Scientist: The target is DNA polymerase V from Acidobacteriaceae, possibly just one domain of it: METPLDLTEFLIENKAATFLMRVEGDSMKDAGIHDGDLLVVDRSAKPVNGSVVVVAVNGEYTVKRLRRGPDCVWLDPANPRYQPLRVSVGEDLHVFGVVKHAIHTMR

The starting binder is an antibody Fv: VH: QVQLQQPGAELVQPGTSVRLSCKASGYNFINSSVHWVKQRPGQGLEWIGEIAVYAGYVNYNEKFKTKATLTVDKSSSTAYMQLSSLTSEDSAVYYCTRESIVLDAFDYWGQGTLVTVSA VL: DIQMTQSPASLSASVGETVTITCRASGNIDYYLAWYQQKQGKSPQLLVYNAKYLLDGVPSRFSGSESGTQYSLKINSLQPEDFGSYYCQHQYSYPLTFGSGTKLELK

In silico complex, binder last:
């Protein structure tokens, strides 16, 4: 089935604000994001509760699921071996972009 | 604690450029972004754009894309906005501000820099 | 782009009165709406985040509410320090936009 897709048009809503990033590690494996995957990251989208996001933590980019609490934001891994990171009022943390797709190369 | 320090005023001539500074302290600047907001006298607030400090990537309001250039200096924890080809429409107070991911709002503001473009 | 239509543009009231300021979003912004107070000659200050939650230190006479795409800031029993300008603002999507403002003046 059927009509060939233009991969760029299918995956990328805003070319100027979209980045491709390579995943290192397994902290999001239970969300279907594996080591070596290519992420399609959209910087024109504001993150919402439940978004998979790229955030800068201690000068490094990491991938987490954003979860809003009443007085904080949690950055949850999708791997029970890793711990959530709590961001409280007063501590600032910028979301680089929202992950729209993960491209897993079959081998 | 969290502070965004801006110079109070800049007097400039039409057709020139000016670079406004915003020095941050009291929080992890590298992990953050800086927003800029314009307010003309007797008028409301306009969002100019945002710069992500670590990547240096900028989201501009399309209205300001050719007027403003946002940069950062990570080593001095300072954000900059350059305004080019100044006209009287650029006379305004310019704020830098920080977005809180927790609040989804601008929780700390600089005092603003009053830019006056002489006639 | 999502526009915020704020009303009224100006409002005269006496100390002790109750006033309501409204903003209507031109599209869905969910709960990503903030209210700011700006006193003359000063920077804006955050009052309400996520449509209805008061920032710590904001008096309980302030309240925010939402219904569909309409958002309201209510100030019960006005105090002398409440006079100034008020702005709504959304952070749902880029570009971020403010309402045109409401100047609240002593009658």
């Amino acid at each position: 089935m059927e009509t060939p897709l233009d991969l760029t048009e299918f995956l990328i809503e805003n070319k100027a604000a979209t980045f491709l990033m390579r995943v290192e590690g397994d902290s999001m494996k239970d969300a279907g994001i594996h080591d070596g995957d290519l992420l399609v990251v959209d910087r024109s989208a504001k993150p919402v509760n439940g978004s998979v996001v790229v955030v800068a933590v201690n000068g490094e980019y990491t991938v987490k699921r954003l979860r809003r609490g009443p007085d904080c934001v949690w950055l949850d891994p999708a791997n029970p071996r890793y711990q959530p990171l709590r961001v409280s009022v007063g501590e600032d943390l910028h979301v680089f972009g929202v992950v729209k797709h993960a491209i897993h190369t079959m081998r | 604690q969290v502070q965004l320090q801006q110079p109070g005023a800049e007097l400039v001539q039409p057709g020139t450029s000016v670079r406004l500074s915003c020095k941050a302290s009291g929080y992890n600047f590298i992990n953050s972004s800086v927003h800029w907001v314009k307010q003309r006298p007797g008028q409301g607030l306009e969002w100019i754009g945002e710069i992500a400090v670590y990547a240096g990537y900028v989201n501009y309001n399309e209205k300001f894309k050719t007027k403003a250039t946002l940069t950062v200096d990570k080593s001095s924890s300072t954000a900059y906005m350059q305004l080019s080809s100044l006209t009287s429409e650029d006379s305004a107070v310019y704020y830098c501000t920080r977005e809180s991911i927790v609040l989804d709002a601008f929780d700390y503001w600089g005092q603003g820099t009053l830019v006056t473009v002489s006639a | 782009d999502i526009q915020m239509t704020q009303s009224p543009a100006s409002l005269s009231a006496s100390v002790g009165e109750t006033v309501t300021i409204t903003c209507r979003a031109s599209g869905n912004i969910d709960y990503y709406l903030a209210w700011y107070q700006q006193k003359q000659g000063k920077s804006p200050q955050l009052l309400v985040y996520n449509a209805k939650y008061l920032l710590d230190g904001v008096p309980s006479r302030f309240s925010g509410s939402e219904s569909g795409t309409q958002y309201s800031l209510k100030i019960n029993s006005l105090q002398p320090e409440d006079f100034g300008s008020y702005y709504c603002q959304h952070q749902y999507s880029y570009p971020l936009t403010f309402g045109s403002g409401t100047k609240l003046e002593l009658k």

Where does it sit?

Colleague: Across strands and loops bearing basic R43, K46 and R68, aromatic F19, Y61 and H94, and several valines. Target residues have no prefix, H: and L: mark the antibody's heavy and light chains, and numbering is sequential along each chain. All structures and binding effects here are computed predictions, not measurements.

Scientist: Taking that design as the baseline, what about Y to I at position H:57 with N to I at H:59?

Colleague: The mutant is predicted to bind worse. H:Y57 lies against F19 and R43, and H:N59 grazes R43. With the isoleucines there is no reliable pose to interpret, and the baseline stays.

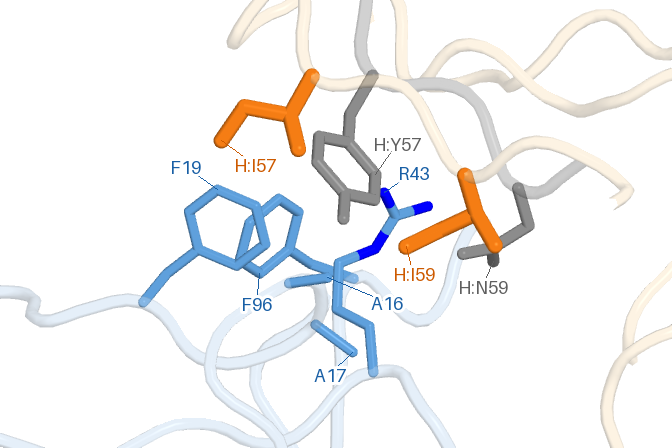
Isoleucines at H:57 and H:59 near F19 and R43, with old side chains gray, new ones orange and target residues blue. Throughout, dashed lines are the polar contacts of just the one model drawn; only those that persist from model to model count as bonds in the text.

Scientist: N to Y at H:31, with D to N at H:104?

Colleague: This one is predicted to bind better and becomes the baseline. H:Y31 trades backbone hydrogen bonds with N58 and H94 for packing on A56 and H94. H:N104 hydrogen-bonds to R68 in place of a salt bridge, while H:R98 gains one with D92. The larger ring may help, though neither edit is isolated.

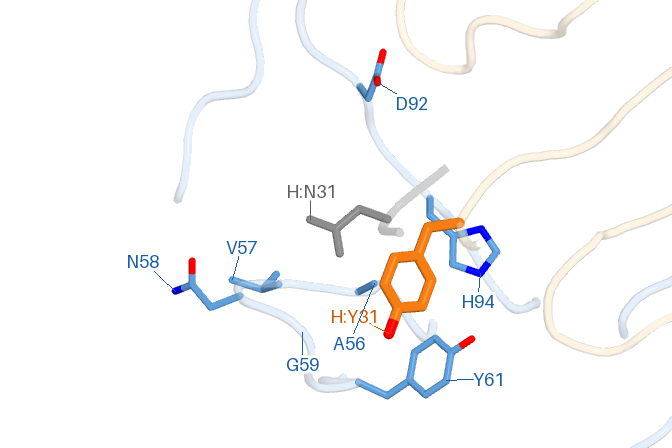
N to Y at H:31, beside A56, N58 and H94.

Scientist: Y to D at L:53 and Y to S at L:94?

Colleague: A far weaker binder is expected. The rings rest on P70 and on S44 and K46, respectively. Losing both may remove too much packing, but the mutant's pose is too uncertain to tell.

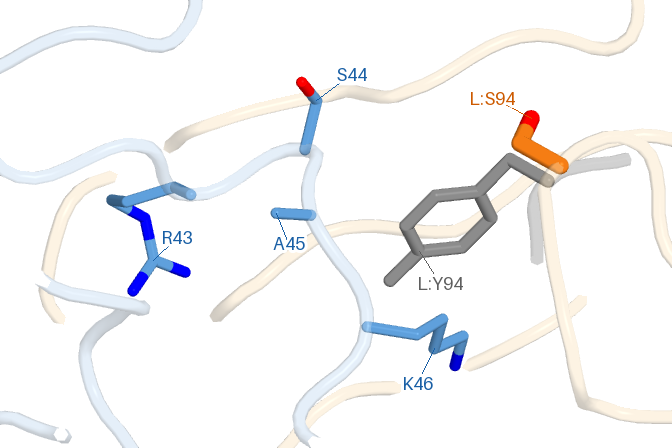
Y to S at L:94, near S44 and K46.

Scientist: A to D at H:55, plus Y to E at L:32?

Colleague: It is predicted to bind far better, so both edits carry forward. H:A55 only brushes F96, whereas H:D55 forms a salt bridge with R43. L:E32 keeps the contacts with V48 and the N49 backbone, and replaces packing on R68 with a salt bridge. Acids plausibly suit these arginines, though their separate shares are unknown.

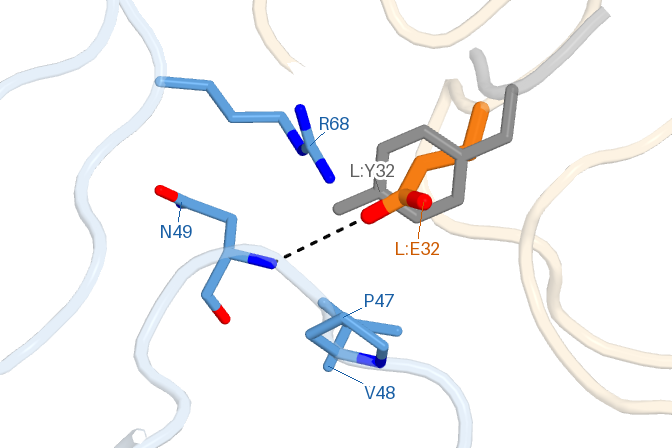
Y to E at L:32, with V48, N49 and R68.

Scientist: How about Y to F at H:54 and Y to N at L:94?

Colleague: Predicted binding is about the same, leaving the baseline in place. H:F54 settles closer against Y61. L:N94 loses A45 but still touches K46 and hydrogen-bonds to the S44 backbone, perhaps compensating for the ring.

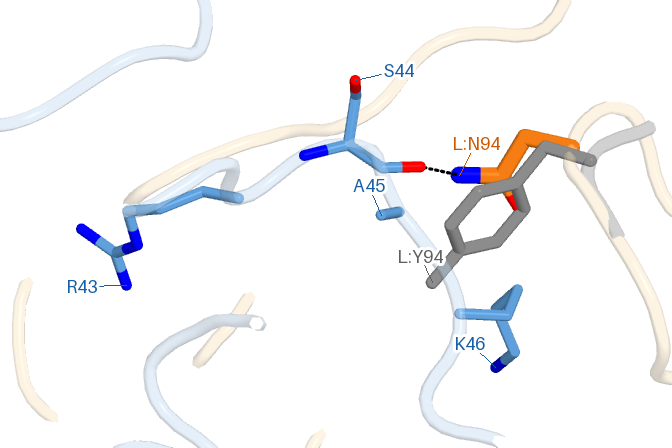
Y to N at L:94, alongside S44, A45 and K46.

Scientist: Y to T at H:31, with N to W at L:50?

Colleague: The mutant is expected to bind about as well, and isn't adopted. H:T31 retains H94 but loses A56, while L:W50 spreads over N49, R68 and G69, where asparagine hardly reaches R68. A loss and a gain may cancel.

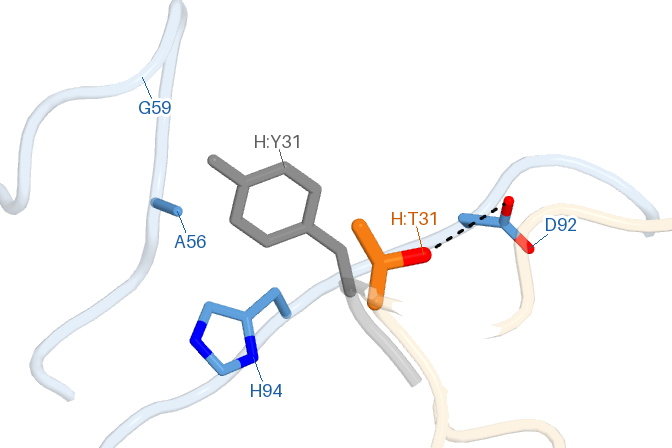
Y to T at H:31, near A56 and H94.

Scientist: Y to L at H:57 and Y to D at L:94?

Colleague: That pair is predicted to bind far worse. H:L57 keeps A17 and R43 but loses F19, and L:D94 keeps K46 but loses S44 and A45. Packing thins at both places, so either could be responsible.

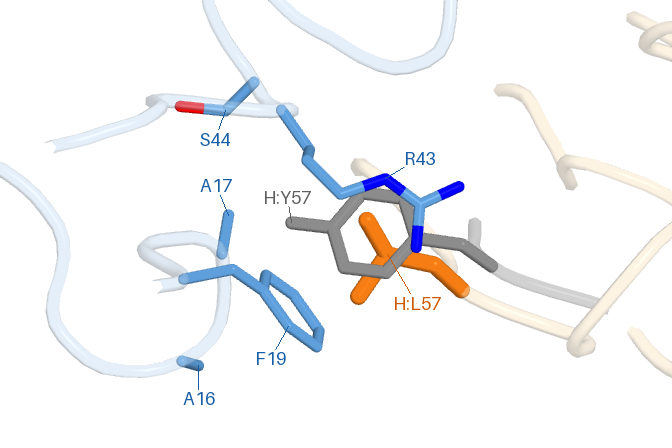
Y to L at H:57, facing A17, F19 and R43.

Scientist: And Y to F at H:57, with N to S at H:28?

Colleague: No real change in binding is predicted, so the baseline holds. H:F57 covers A17, F19 and R43 as tyrosine does, suggesting the hydroxyl is dispensable. Either residue at H:28 merely skims D92.

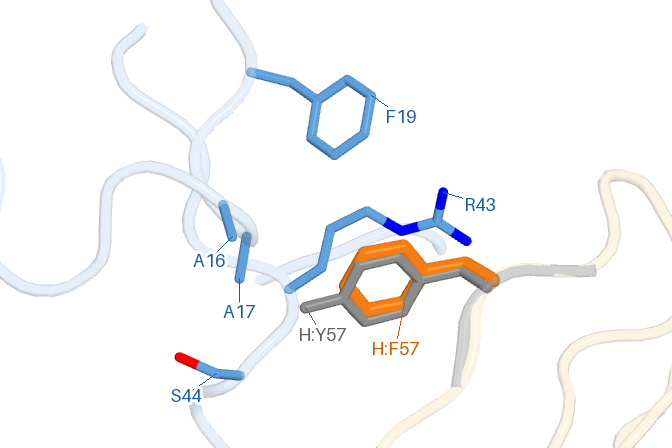
Y to F at H:57, with A17, F19 and R43.

Scientist: N to Y at H:59, together with Q to S at L:91?

Colleague: It is expected to be neither a stronger nor a weaker binder. H:Y59 preserves the hydrogen bond to the R43 backbone and adds packing there, but the shorter L:S91 gives up a hydrogen bond to K46. Neither edit is kept.

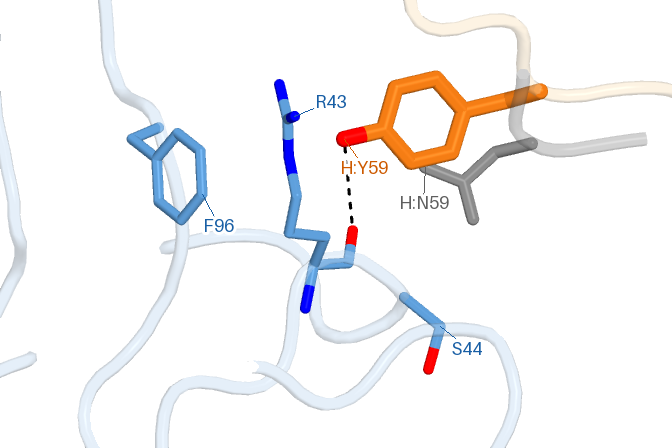
N to Y at H:59, near R43 and S44.

Scientist: N to E at H:28 and Y to H at H:57?

Colleague: Predicted binding stays level, and the baseline stands. H:E28 remains marginal to D92. H:H57 loses A17 and F19, yet packs on R43 and hydrogen-bonds to its backbone. A flat ring against the arginine may matter more than reaching F19.

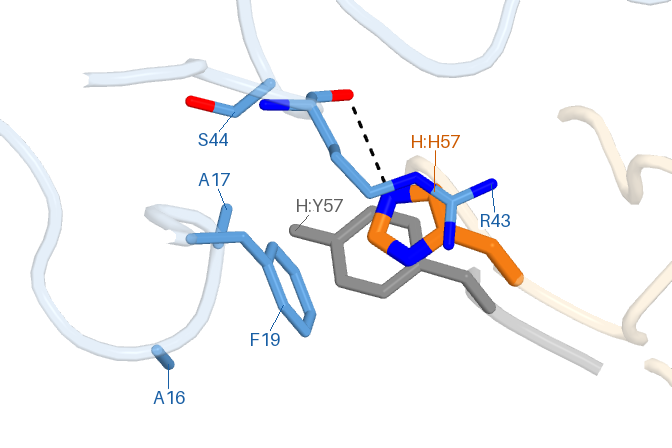
Y to H at H:57, near A17, F19 and R43.

Scientist: What of Y to I at H:57, now with Y to P at L:53?

Colleague: This mutant is expected to be a much weaker binder. H:I57 retains only R43, and L:P53 largely withdraws from P70. Branched isoleucine may be a poor substitute for a ring, though proline could also distort its own loop.

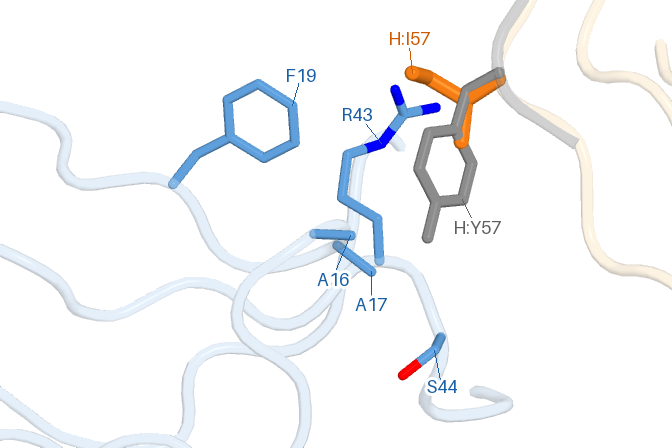
Y to I at H:57, by A17, F19 and R43.

Scientist: Y to A at L:49, with Y to D at L:94?

Colleague: It is predicted to bind worse. The framework tyrosine L:Y49 hydrogen-bonds to the P70 backbone, which alanine's side chain cannot do, and L:Y53 loses P70 too. L:D94 again touches only K46. A new salt bridge from H:E50 to K46 apparently doesn't make up the loss.

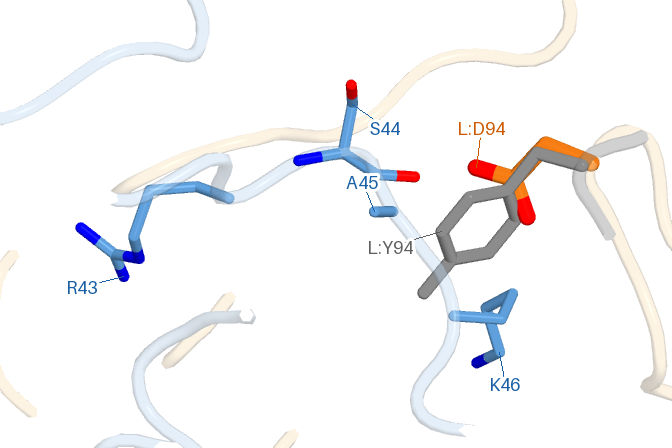
Y to D at L:94, beside S44, A45 and K46.

Scientist: Y to E at H:57 and N to E at H:104?

Colleague: The pair is predicted to bind much worse, although H:E57 forms a salt bridge with R43 and H:E104 one with R68. H:57 loses A17 and F19, and L:Q91 loses its bond to K46. With H:D55 and L:E32 already pairing with those arginines, extra acids may crowd like charges together.

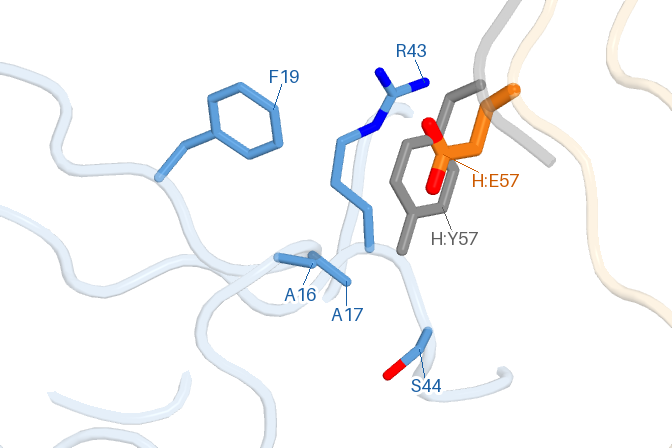
Y to E at H:57, near F19 and R43.

Scientist: Y to V at L:92 and Y to E at L:94?

Colleague: Binding is predicted to be about unchanged, so neither is retained. L:V92 swaps packing on V48 for a backbone hydrogen bond with K46. L:E94 bonds to the S44 backbone and makes a salt bridge with K46, perhaps reaching where the shorter aspartate cannot.

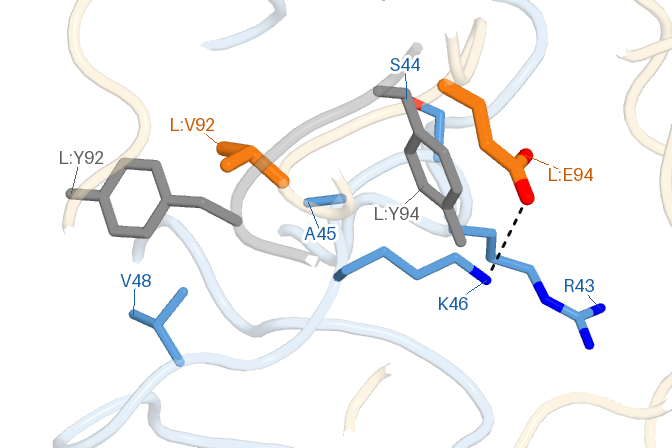
Y to V at L:92 and Y to E at L:94, around S44, K46 and V48.

Scientist: D to S at L:30, with Y to R at L:53?

Colleague: An equally strong binder is expected, roughly, and the baseline remains. L:30 has no lasting target contact either way. L:R53 lies on P70 as tyrosine does, so a long side chain may suffice there.

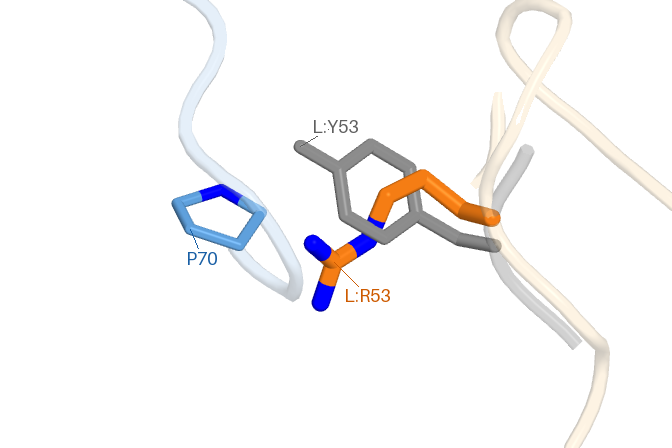
Y to R at L:53, next to P70.

Scientist: A to P at H:52 and D to N at H:55?

Colleague: The mutant is predicted to bind worse. H:P52 only grazes H94, much like alanine. H:N55 hydrogen-bonds to R43 and the F96 backbone but has no salt bridge, and H:Y57 slips off F19. The charge probably matters, although proline may also reshape the loop.

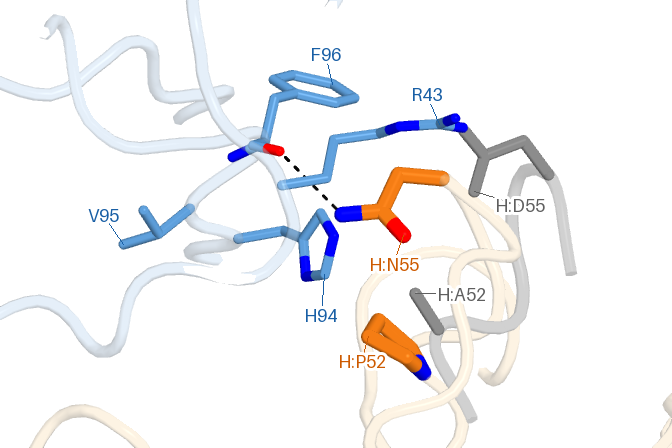
A to P at H:52 and D to N at H:55 near R43, H94 and F96, with the old binder laid onto the new pose.

Scientist: N to W at H:59, with E to Q at L:32?

Colleague: This is expected to be a stronger binder, and it becomes the baseline. H:W59 keeps the hydrogen bond to the R43 backbone, and H:Y54 gains packing on Y61. L:Q32 holds V48 but loses the N49 hydrogen bond and the R68 salt bridge, so that bridge seems dispensable. The contacts don't readily explain the gain.

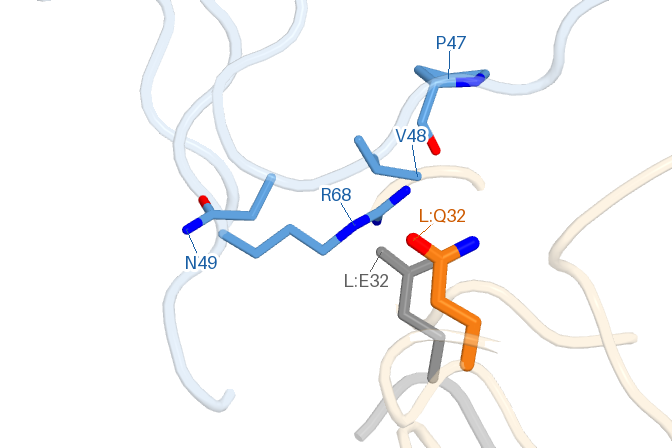
E to Q at L:32, with V48, N49 and R68.

Scientist: Y to R at H:54 and Y to H at L:92?

Colleague: It is predicted to bind worse. H:R54 keeps Y61 and bonds to the G59 backbone, but leaves A56 and H94. L:H92 loses V48, as does L:Q32. Reduced packing is a likely cause.

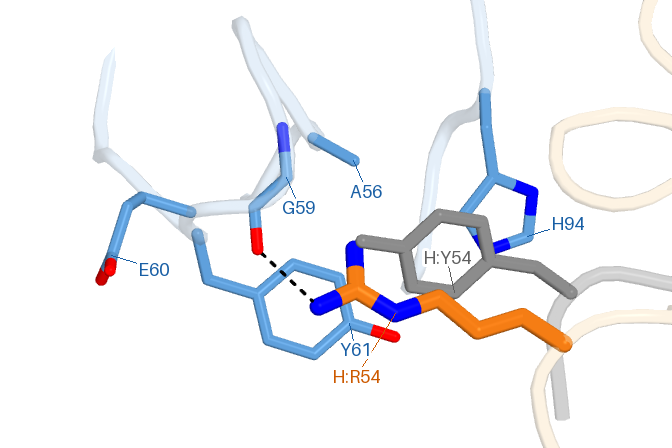
Y to R at H:54, among A56, G59, Y61 and H94.

Scientist: Which design is best overall?

Colleague: The one carrying H:Y31, H:D55, H:W59, H:N104 and L:Q32. It has a confidently modelled interface and is predicted to bind far better than the start: VH: QVQLQQPGAELVQPGTSVRLSCKASGYNFIYSSVHWVKQRPGQGLEWIGEIAVYDGYVWYNEKFKTKATLTVDKSSSTAYMQLSSLTSEDSAVYYCTRESIVLNAFDYWGQGTLVTVSA VL: DIQMTQSPASLSASVGETVTITCRASGNIDYQLAWYQQKQGKSPQLLVYNAKYLLDGVPSRFSGSESGTQYSLKINSLQPEDFGSYYCQHQYSYPLTFGSGTKLELK

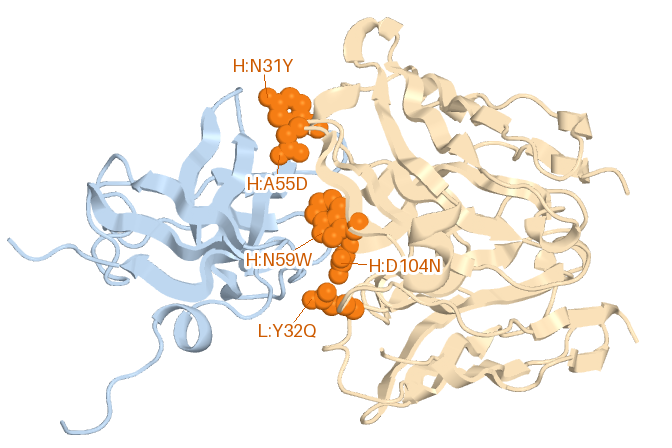
The final complex, with the target pale blue, the binder pale orange and side chains that differ from the start as orange spheres.

Scientist: What does this target want from a binder?

Colleague: With the caution that edits come in pairs, the predictions favor an acid at H:55 for R43 and an aromatic ring at H:57 beside it. Rings at H:31 and H:54 cover the surface around A56, Y61 and H94. H:I101 and H:V102 supply hydrophobic packing on L93, V95, V87 and V89, and H:E99 pairs with K46, though these three are never varied.

Near R68 and V48, neutral amides at H:104 and L:32 do well, and H:59 accommodates tryptophan. Around P70, the predictions favor tyrosine at L:49 and tyrosine or arginine at L:53. At L:94, tyrosine, asparagine and glutamate all maintain contact with S44 and K46.

They argue against aliphatic or acidic residues at H:57, aspartate at L:94, stripping the side chains around P70, and adding an acid simply because an arginine is nearby.